Student: The target is an HTH cro/C1-type domain-containing protein from Rhodospirillales: MTEAEIETAIASDPDASPLTETEGMALRLQAVRKRLGLSQPEFAERFHIPVGTLRDWEQARRRIDAAAWAYIQVIDNEPEAVLRALQAA

The starting nanobody is: DVQLVESGGGLVQAGGSLGLSCAASGTTISKAWVGWYRQAPGKQREMVATSLPGGIAIYADSAKGRFTISRDNAKNTVYLQMNSLKPEDTAVYYCNYIRFGDGGPDEEYWGQGTQVTVSS

Predicted structure:
Amino acid sequence: MTEAEIETAIASDPDASPLTETEGMALRLQAVRKRLGLSQPEFAERFHIPVGTLRDWEQARRRIDAAAWAYIQVIDNEPEAVLRALQAA
Amino acid sequence: DVQLVESGGGLVQAGGSLGLSCAASGTTISKAWVGWYRQAPGKQREMVATSLPGGIAIYADSAKGRFTISRDNAKNTVYLQMNSLKPEDTAVYYCNYIRFGDGGPDEEYWGQGTQVTVSS
Repeated sequence: MTEAEIETAIASDPDASPLTETEGMALRLQAVRKRLGLSQPEFAERFHIPVGTLRDWEQARRRIDAAAWAYIQVIDNEPEAVLRALQAA
Repeated sequence: DVQLVESGGGLVQAGGSLGLSCAASGTTISKAWVGWYRQAPGKQREMVATSLPGGIAIYADSAKGRFTISRDNAKNTVYLQMNSLKPEDTAVYYCNYIRFGDGGPDEEYWGQGTQVTVSS
């Protein structure tokens, strides 16, 4: 479920309880990872995120901060560029 | 004791440039996400730029093309070069450090902030 789909559902049913921001971001992160075809350990290793942190984010146990969210959006939009930059280090 | 000390803030005219620096002590930045946030009066604090381990830089849309973050792990320092400054960039700029835990709690630290004022 994308963020746009969540917001559309809320707009059409004002009595419905929305997902929290943390829950919505968790779903979007999981969608990014699954679109790339990566398990949590594989995604964590390739994009240099501790796997425990990634699991907490996807289970909405931990809020994804602004820097991390921006990084996830860059991964979503330009995954090959991110991987090239990480290997150059 | 961990400390982040910002410097380089000040008053500058629109169109001008400023360089900020943030020197860390009591920890190392080499495996940390280090960056800059800002807070203008009456607004929420927002991310401006973040440097990740391995050299990736992430920018807010408002900063792209004008600001450049860099880090020097040997000097334990992160920098923000701000060019083409606008009055809207007026804010207190904060250095942020976060090292995500792996089986333990995260390490997160903030500097005390440095004022940047851009006059028209």

All structures and binding outcomes here are computed predictions, not measurements.

Numbering each chain sequentially, what does the binder variant I56T/F100V do? Ile56 touches target Ala85 and Leu86, and Phe100 touches target Pro50, Thr53 and Trp57.

Tutor: Predicted binding is greatly reduced, with no reliable placement. Both mutations remove nonpolar surface, a plausible cost, but their effects cannot be separated. The starting design remains the current lead.

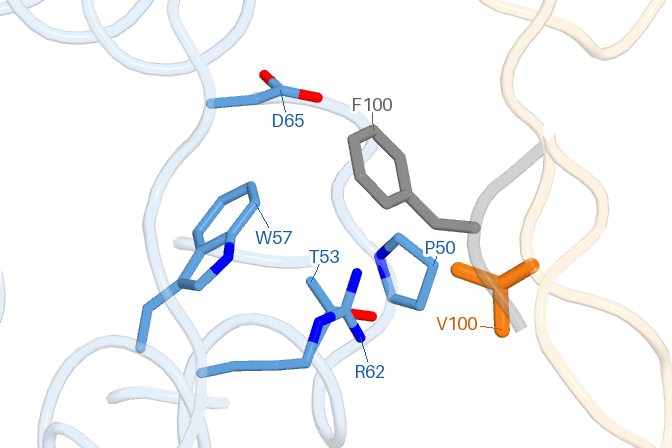
F100V on the earlier pose near target Pro50 and Trp57, with the old side chain gray, the new orange and target residues blue. Only one of the repeated predictions is pictured each time, with dashes for its possible hydrogen bonds; the description keeps to bonds found in a majority of the models.

Student: And W33L/I58W? Trp33 in CDR1 lies against target Ala67, Ala68 and Tyr71, and Ile58 in CDR2 against target Ala70, Tyr71 and Val74.

Tutor: It is predicted to bind far worse, and its docking is uncertain. Losing a broad ring or crowding this target helix could be responsible.

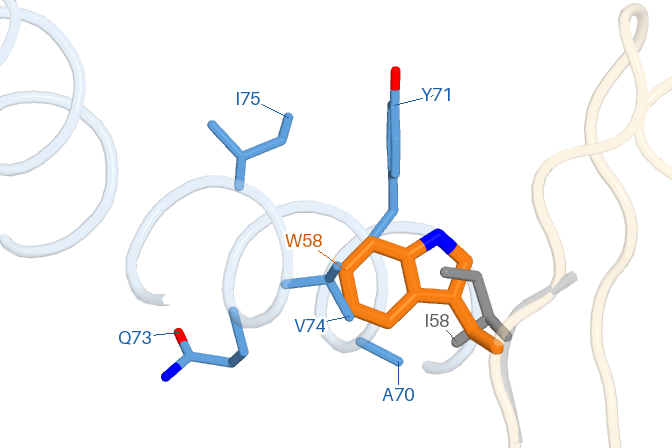
I58W on the earlier pose, beside target Ala70, Tyr71 and Val74.

Student: What about T50L/D102G? Thr50 contacts target Ala67, and Asp102 contacts target Pro50.

Tutor: Predicted binding falls sharply, leaving no dependable complex. Leucine may be too large beside Ala67, or glycine may loosen CDR3.

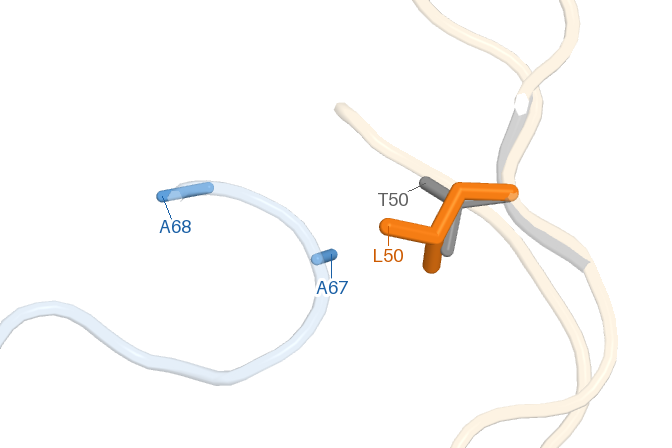
T50L on the earlier pose, beside target Ala67 and Ala68.

Student: In CDR3, Ile98 grazes target Asp65, while Phe100 sits against target Trp57 and its surroundings. How does I98L/F100W fare?

Tutor: Predicted binding is reduced, and the arrangement is unclear. Tryptophan may fit poorly, though Leu98 could also contribute.

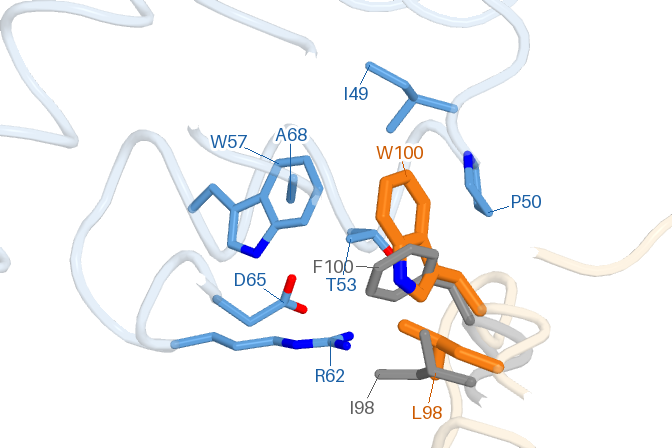
I98L/F100W with target Pro50, Trp57 and Asp65.

Student: T50S/I58V trims the side chains facing target Ala67 and target Ala70, Tyr71 and Val74. What happens?

Tutor: Predicted binding is improved, making this the current lead. Ser50 only brushes Ala67, Val58 keeps Ala70 and Tyr71, and binder Ile56 gains contact with Tyr71. Smaller side chains may together let CDR2 settle against the helix.

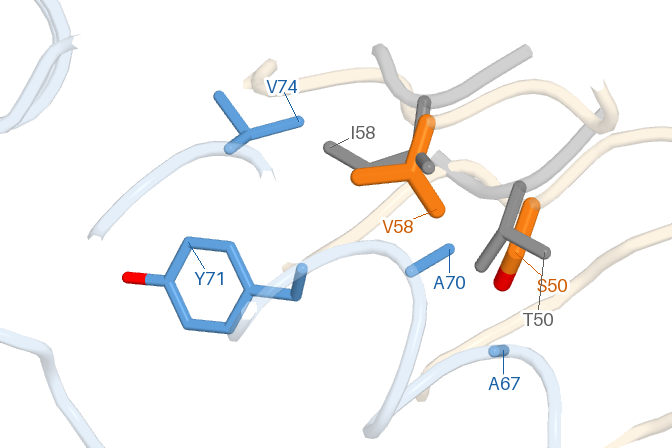
T50S/I58V with target Ala67, Ala70 and Tyr71.

Student: Binder Asp106 forms a salt bridge with target Arg62 but lies near the like-charged target Asp65. What does D106L do?

Tutor: This variant is predicted to bind much worse and cannot be placed reliably. Perhaps leucine gives up the salt bridge without offering anything to the loop's shape.

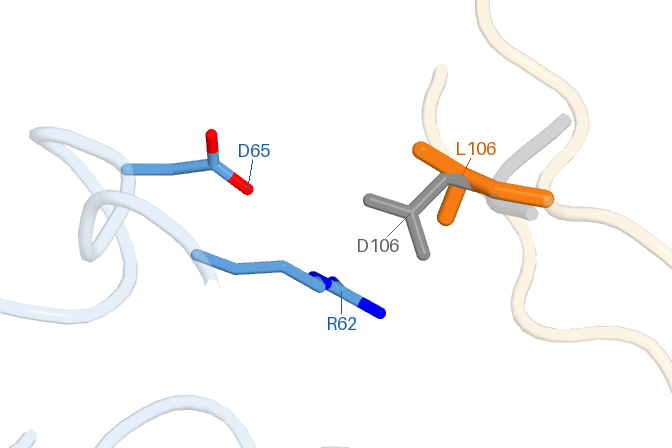
D106L on the earlier pose, near target Arg62 and Asp65.

Student: And I56V, where Ile56 now touches target Tyr71, Ala85 and Leu86?

Tutor: Predicted binding is reduced. Val56 retains Tyr71 and Leu86 but loses Ala85. This position may prefer a larger nonpolar side chain.

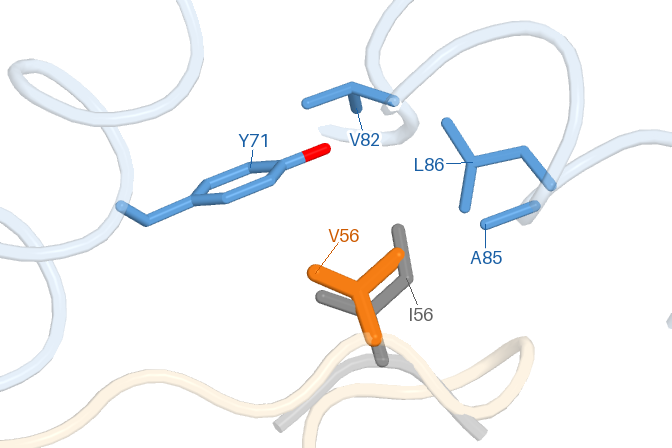
I56V with target Tyr71, Ala85 and Leu86.

Student: What of G54K/G104S? These glycines lightly touch target Ala89 and Arg62, respectively.

Tutor: Predicted binding is greatly reduced, with no trustworthy orientation. Glycine permits tight spaces and unusual backbone angles, which one of these loops may need.

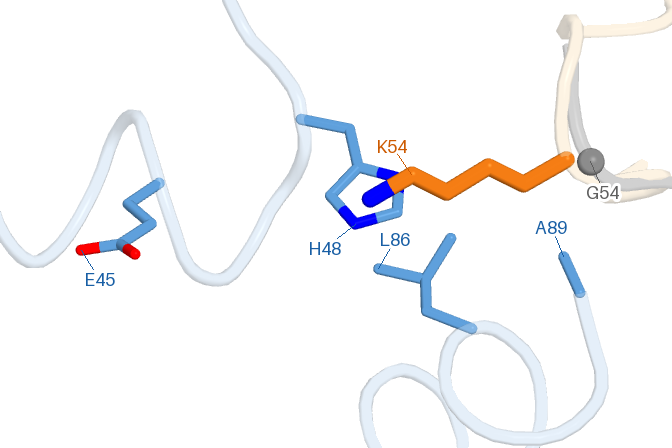
G54K on the earlier pose, near target Leu86 and Ala89.

Student: F100Y adds a hydroxyl to the ring that now contacts target Pro50, Thr53, Trp57 and Asp65. What is the result?

Tutor: It is predicted to bind better and becomes the current lead. Tyr100 preserves those contacts and hydrogen-bonds to Asp65. Giving that carboxylate a donor while keeping the ring probably explains the gain.

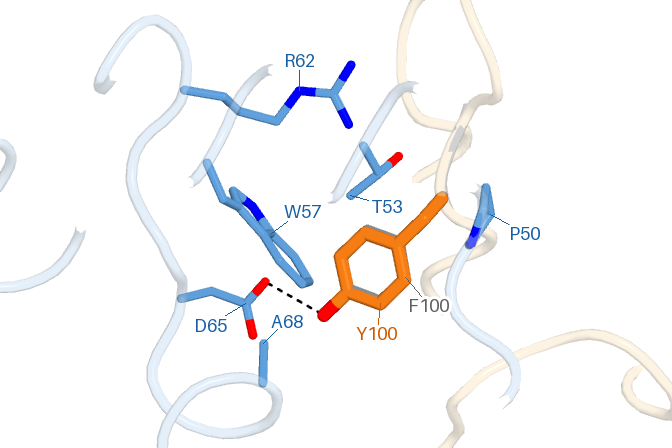
F100Y with target Pro50, Thr53, Trp57 and Asp65.

Student: What about G104S alone? The Gly104 backbone now hydrogen-bonds to target Arg62.

Tutor: Predicted binding is about unchanged, so Gly104 stays. Ser104 merely grazes Arg62, suggesting the bond is dispensable here. That points toward G54K as the main problem in the earlier pair, although the background differs.

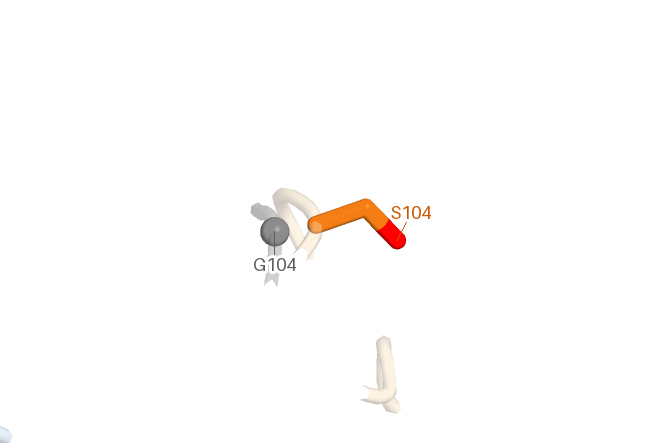
G104S, with no target residue close enough to draw.

Student: And Y100I, replacing the ring that rests on target Trp57 and bonds to target Asp65?

Tutor: Predicted binding drops steeply, without a convincing complex. Branched isoleucine probably cannot reproduce the flat ring's packing, and it has no hydroxyl.

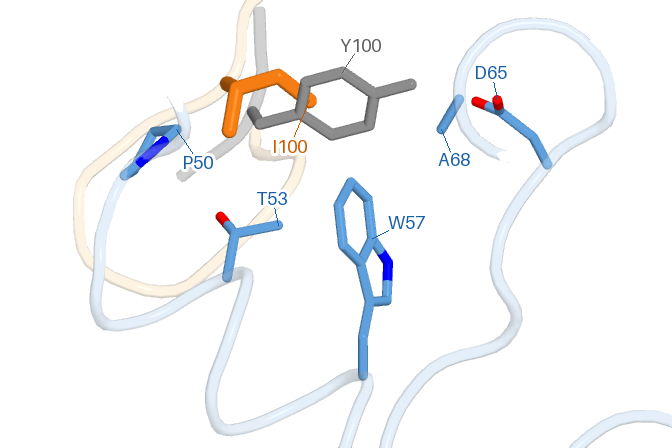
Y100I with target Pro50, Trp57 and Asp65.

Student: Binder Leu52 and Ile56 both touch target Tyr71, with Ile56 also reaching Ala85 and Leu86. How does L52M/I56Q do?

Tutor: It is predicted to bind far worse. The binder docks differently, with Met52 against target Leu19 and Glu23, and Gln56 against Leu19. Polar glutamine may suit the original nonpolar patch poorly, but its effect is not isolated.

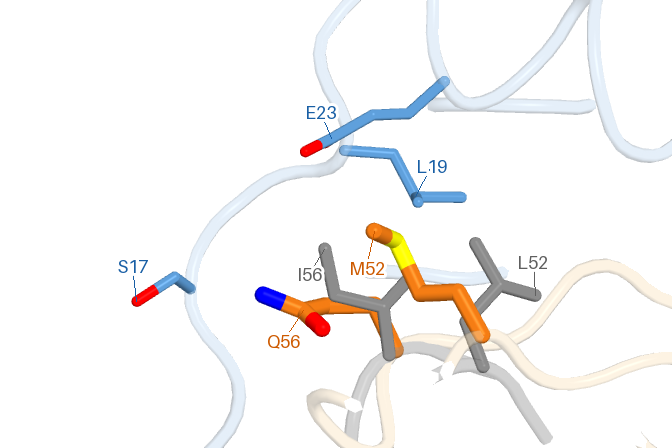
L52M/I56Q near target Leu19 and Glu23, with the old binder laid onto the new pose.

Student: What does L52V do to that contact with target Tyr71?

Tutor: Predicted binding is essentially unchanged. Val52 still reaches Tyr71, so a shorter side chain seems sufficient. The current lead keeps Leu52.

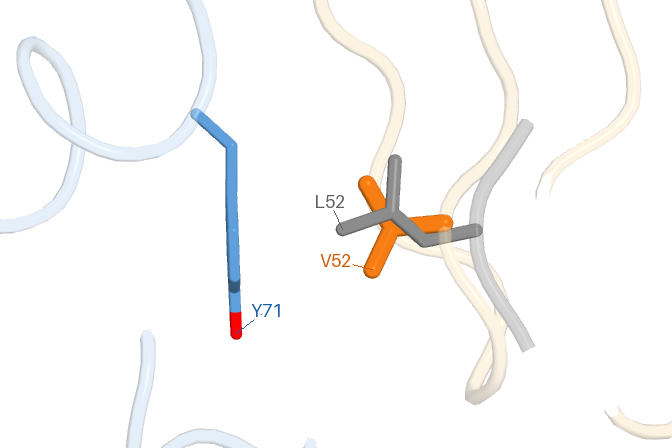
L52V beside target Tyr71.

Student: And I56L/D106P? Ile56 contacts target Tyr71, Ala85 and Leu86, and Asp106 pairs with target Arg62.

Tutor: Predicted binding is improved, and both mutations enter the current lead. Leu56 keeps only Tyr71, and Pro106 just brushes Arg62. The binder's Gly104 backbone gains a hydrogen bond to target Asp56, and its Pro105 now rests against Arg62. Binder Tyr100 and Asp102 lose packing with target Asp65 and Pro50, respectively.

Unlike leucine at 106, proline may shape CDR3 enough to repay the lost salt bridge, though neither mutation can be credited alone.

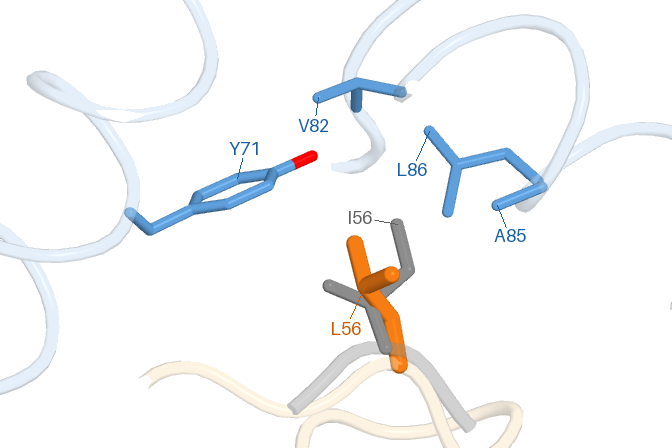
I56L with target Tyr71, Ala85 and Leu86.

Student: What about S50P, where serine lightly touches target Ala67?

Tutor: Predicted binding is greatly reduced, and no clear placement emerges. Proline lacks a backbone hydrogen-bond donor and may distort this strand.

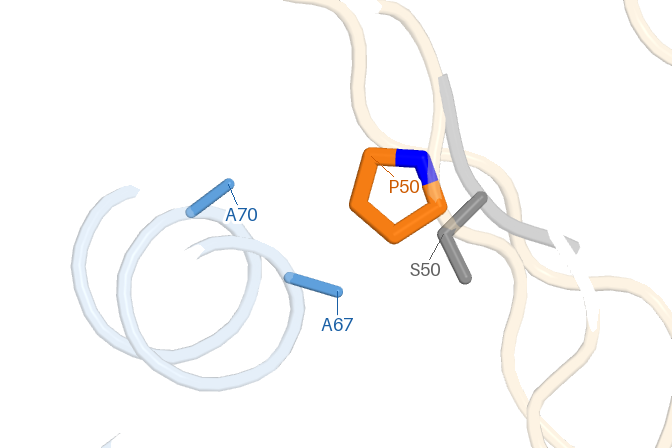
S50P on the earlier pose, near target Ala67 and Ala70.

Student: L52I/P105I changes the residues against target Tyr71 and Arg62, respectively. How does it fare?

Tutor: The variant is predicted to bind much worse, with uncertain docking. Since branched valine is tolerated at 52, losing proline's constraint seems the likelier cause, but that is unproven.

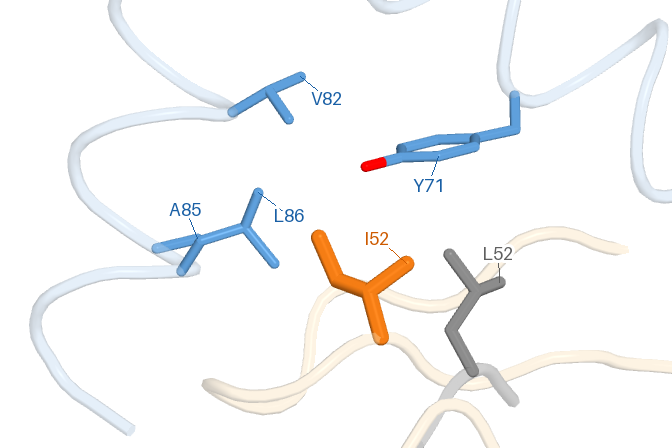
L52I with target Tyr71, Val82 and Leu86.

Student: And V58W/G104Y? Val58 contacts target Ala70 and Tyr71, while the Gly104 backbone bonds to target Asp56 and Arg62.

Tutor: Predicted binding is sharply reduced, with no reliable complex. Either ring could crowd the interface. Both variants containing Trp58 fare badly, although neither isolates it.

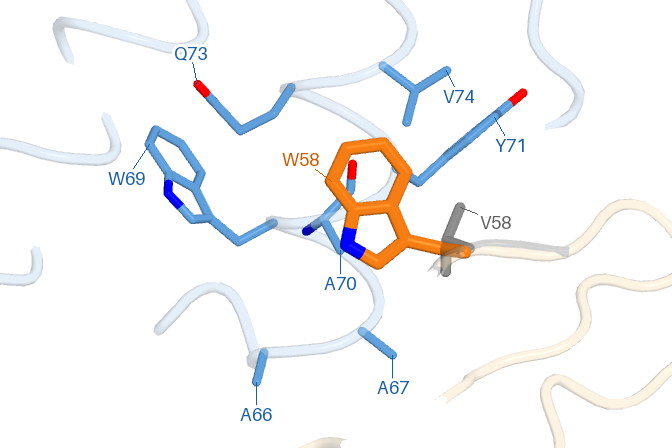
V58W on the earlier pose, near target Ala70, Tyr71 and Val74.

Student: Which design is best overall?

Tutor: The one carrying T50S/I56L/I58V/F100Y/D106P, which has a confidently modeled interface and is predicted to bind far better than the start: DVQLVESGGGLVQAGGSLGLSCAASGTTISKAWVGWYRQAPGKQREMVASSLPGGLAVYADSAKGRFTISRDNAKNTVYLQMNSLKPEDTAVYYCNYIRYGDGGPPEEYWGQGTQVTVSS

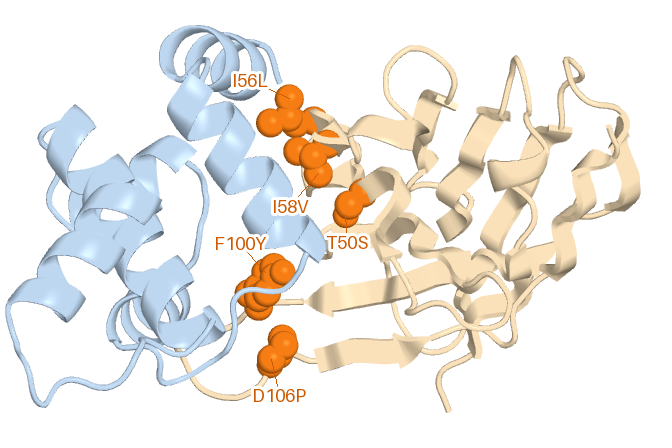
The final complex, with the target pale blue, the binder pale orange and side chains differing from the start as orange spheres.

Student: What does this target want from a binder?

Tutor: The predictions favor nonpolar cover for the target helix from Ala66 to Tyr71, supplied by binder Trp33, framework Met47, Leu52, Leu56 and Val58. Small Ser50 and Val58 work together, position 52 accepts leucine or valine, and 56 suits leucine or isoleucine.

In CDR3, they favor Tyr100, which lies against target Pro50, Thr53 and Trp57 and hydrogen-bonds to Asp65. The backbones of binder Gly101 and Gly104 bond to target Thr53, Asp56 and Arg62, perhaps positioned by binder Pro105 and Pro106.

They disfavor an aliphatic residue at 100, valine at 56, proline at 50 and leucine at 106. Less certainly, because the evidence comes from paired mutations, they discourage bulk at 50 or 58, lysine at 54 and polar side chains at 56.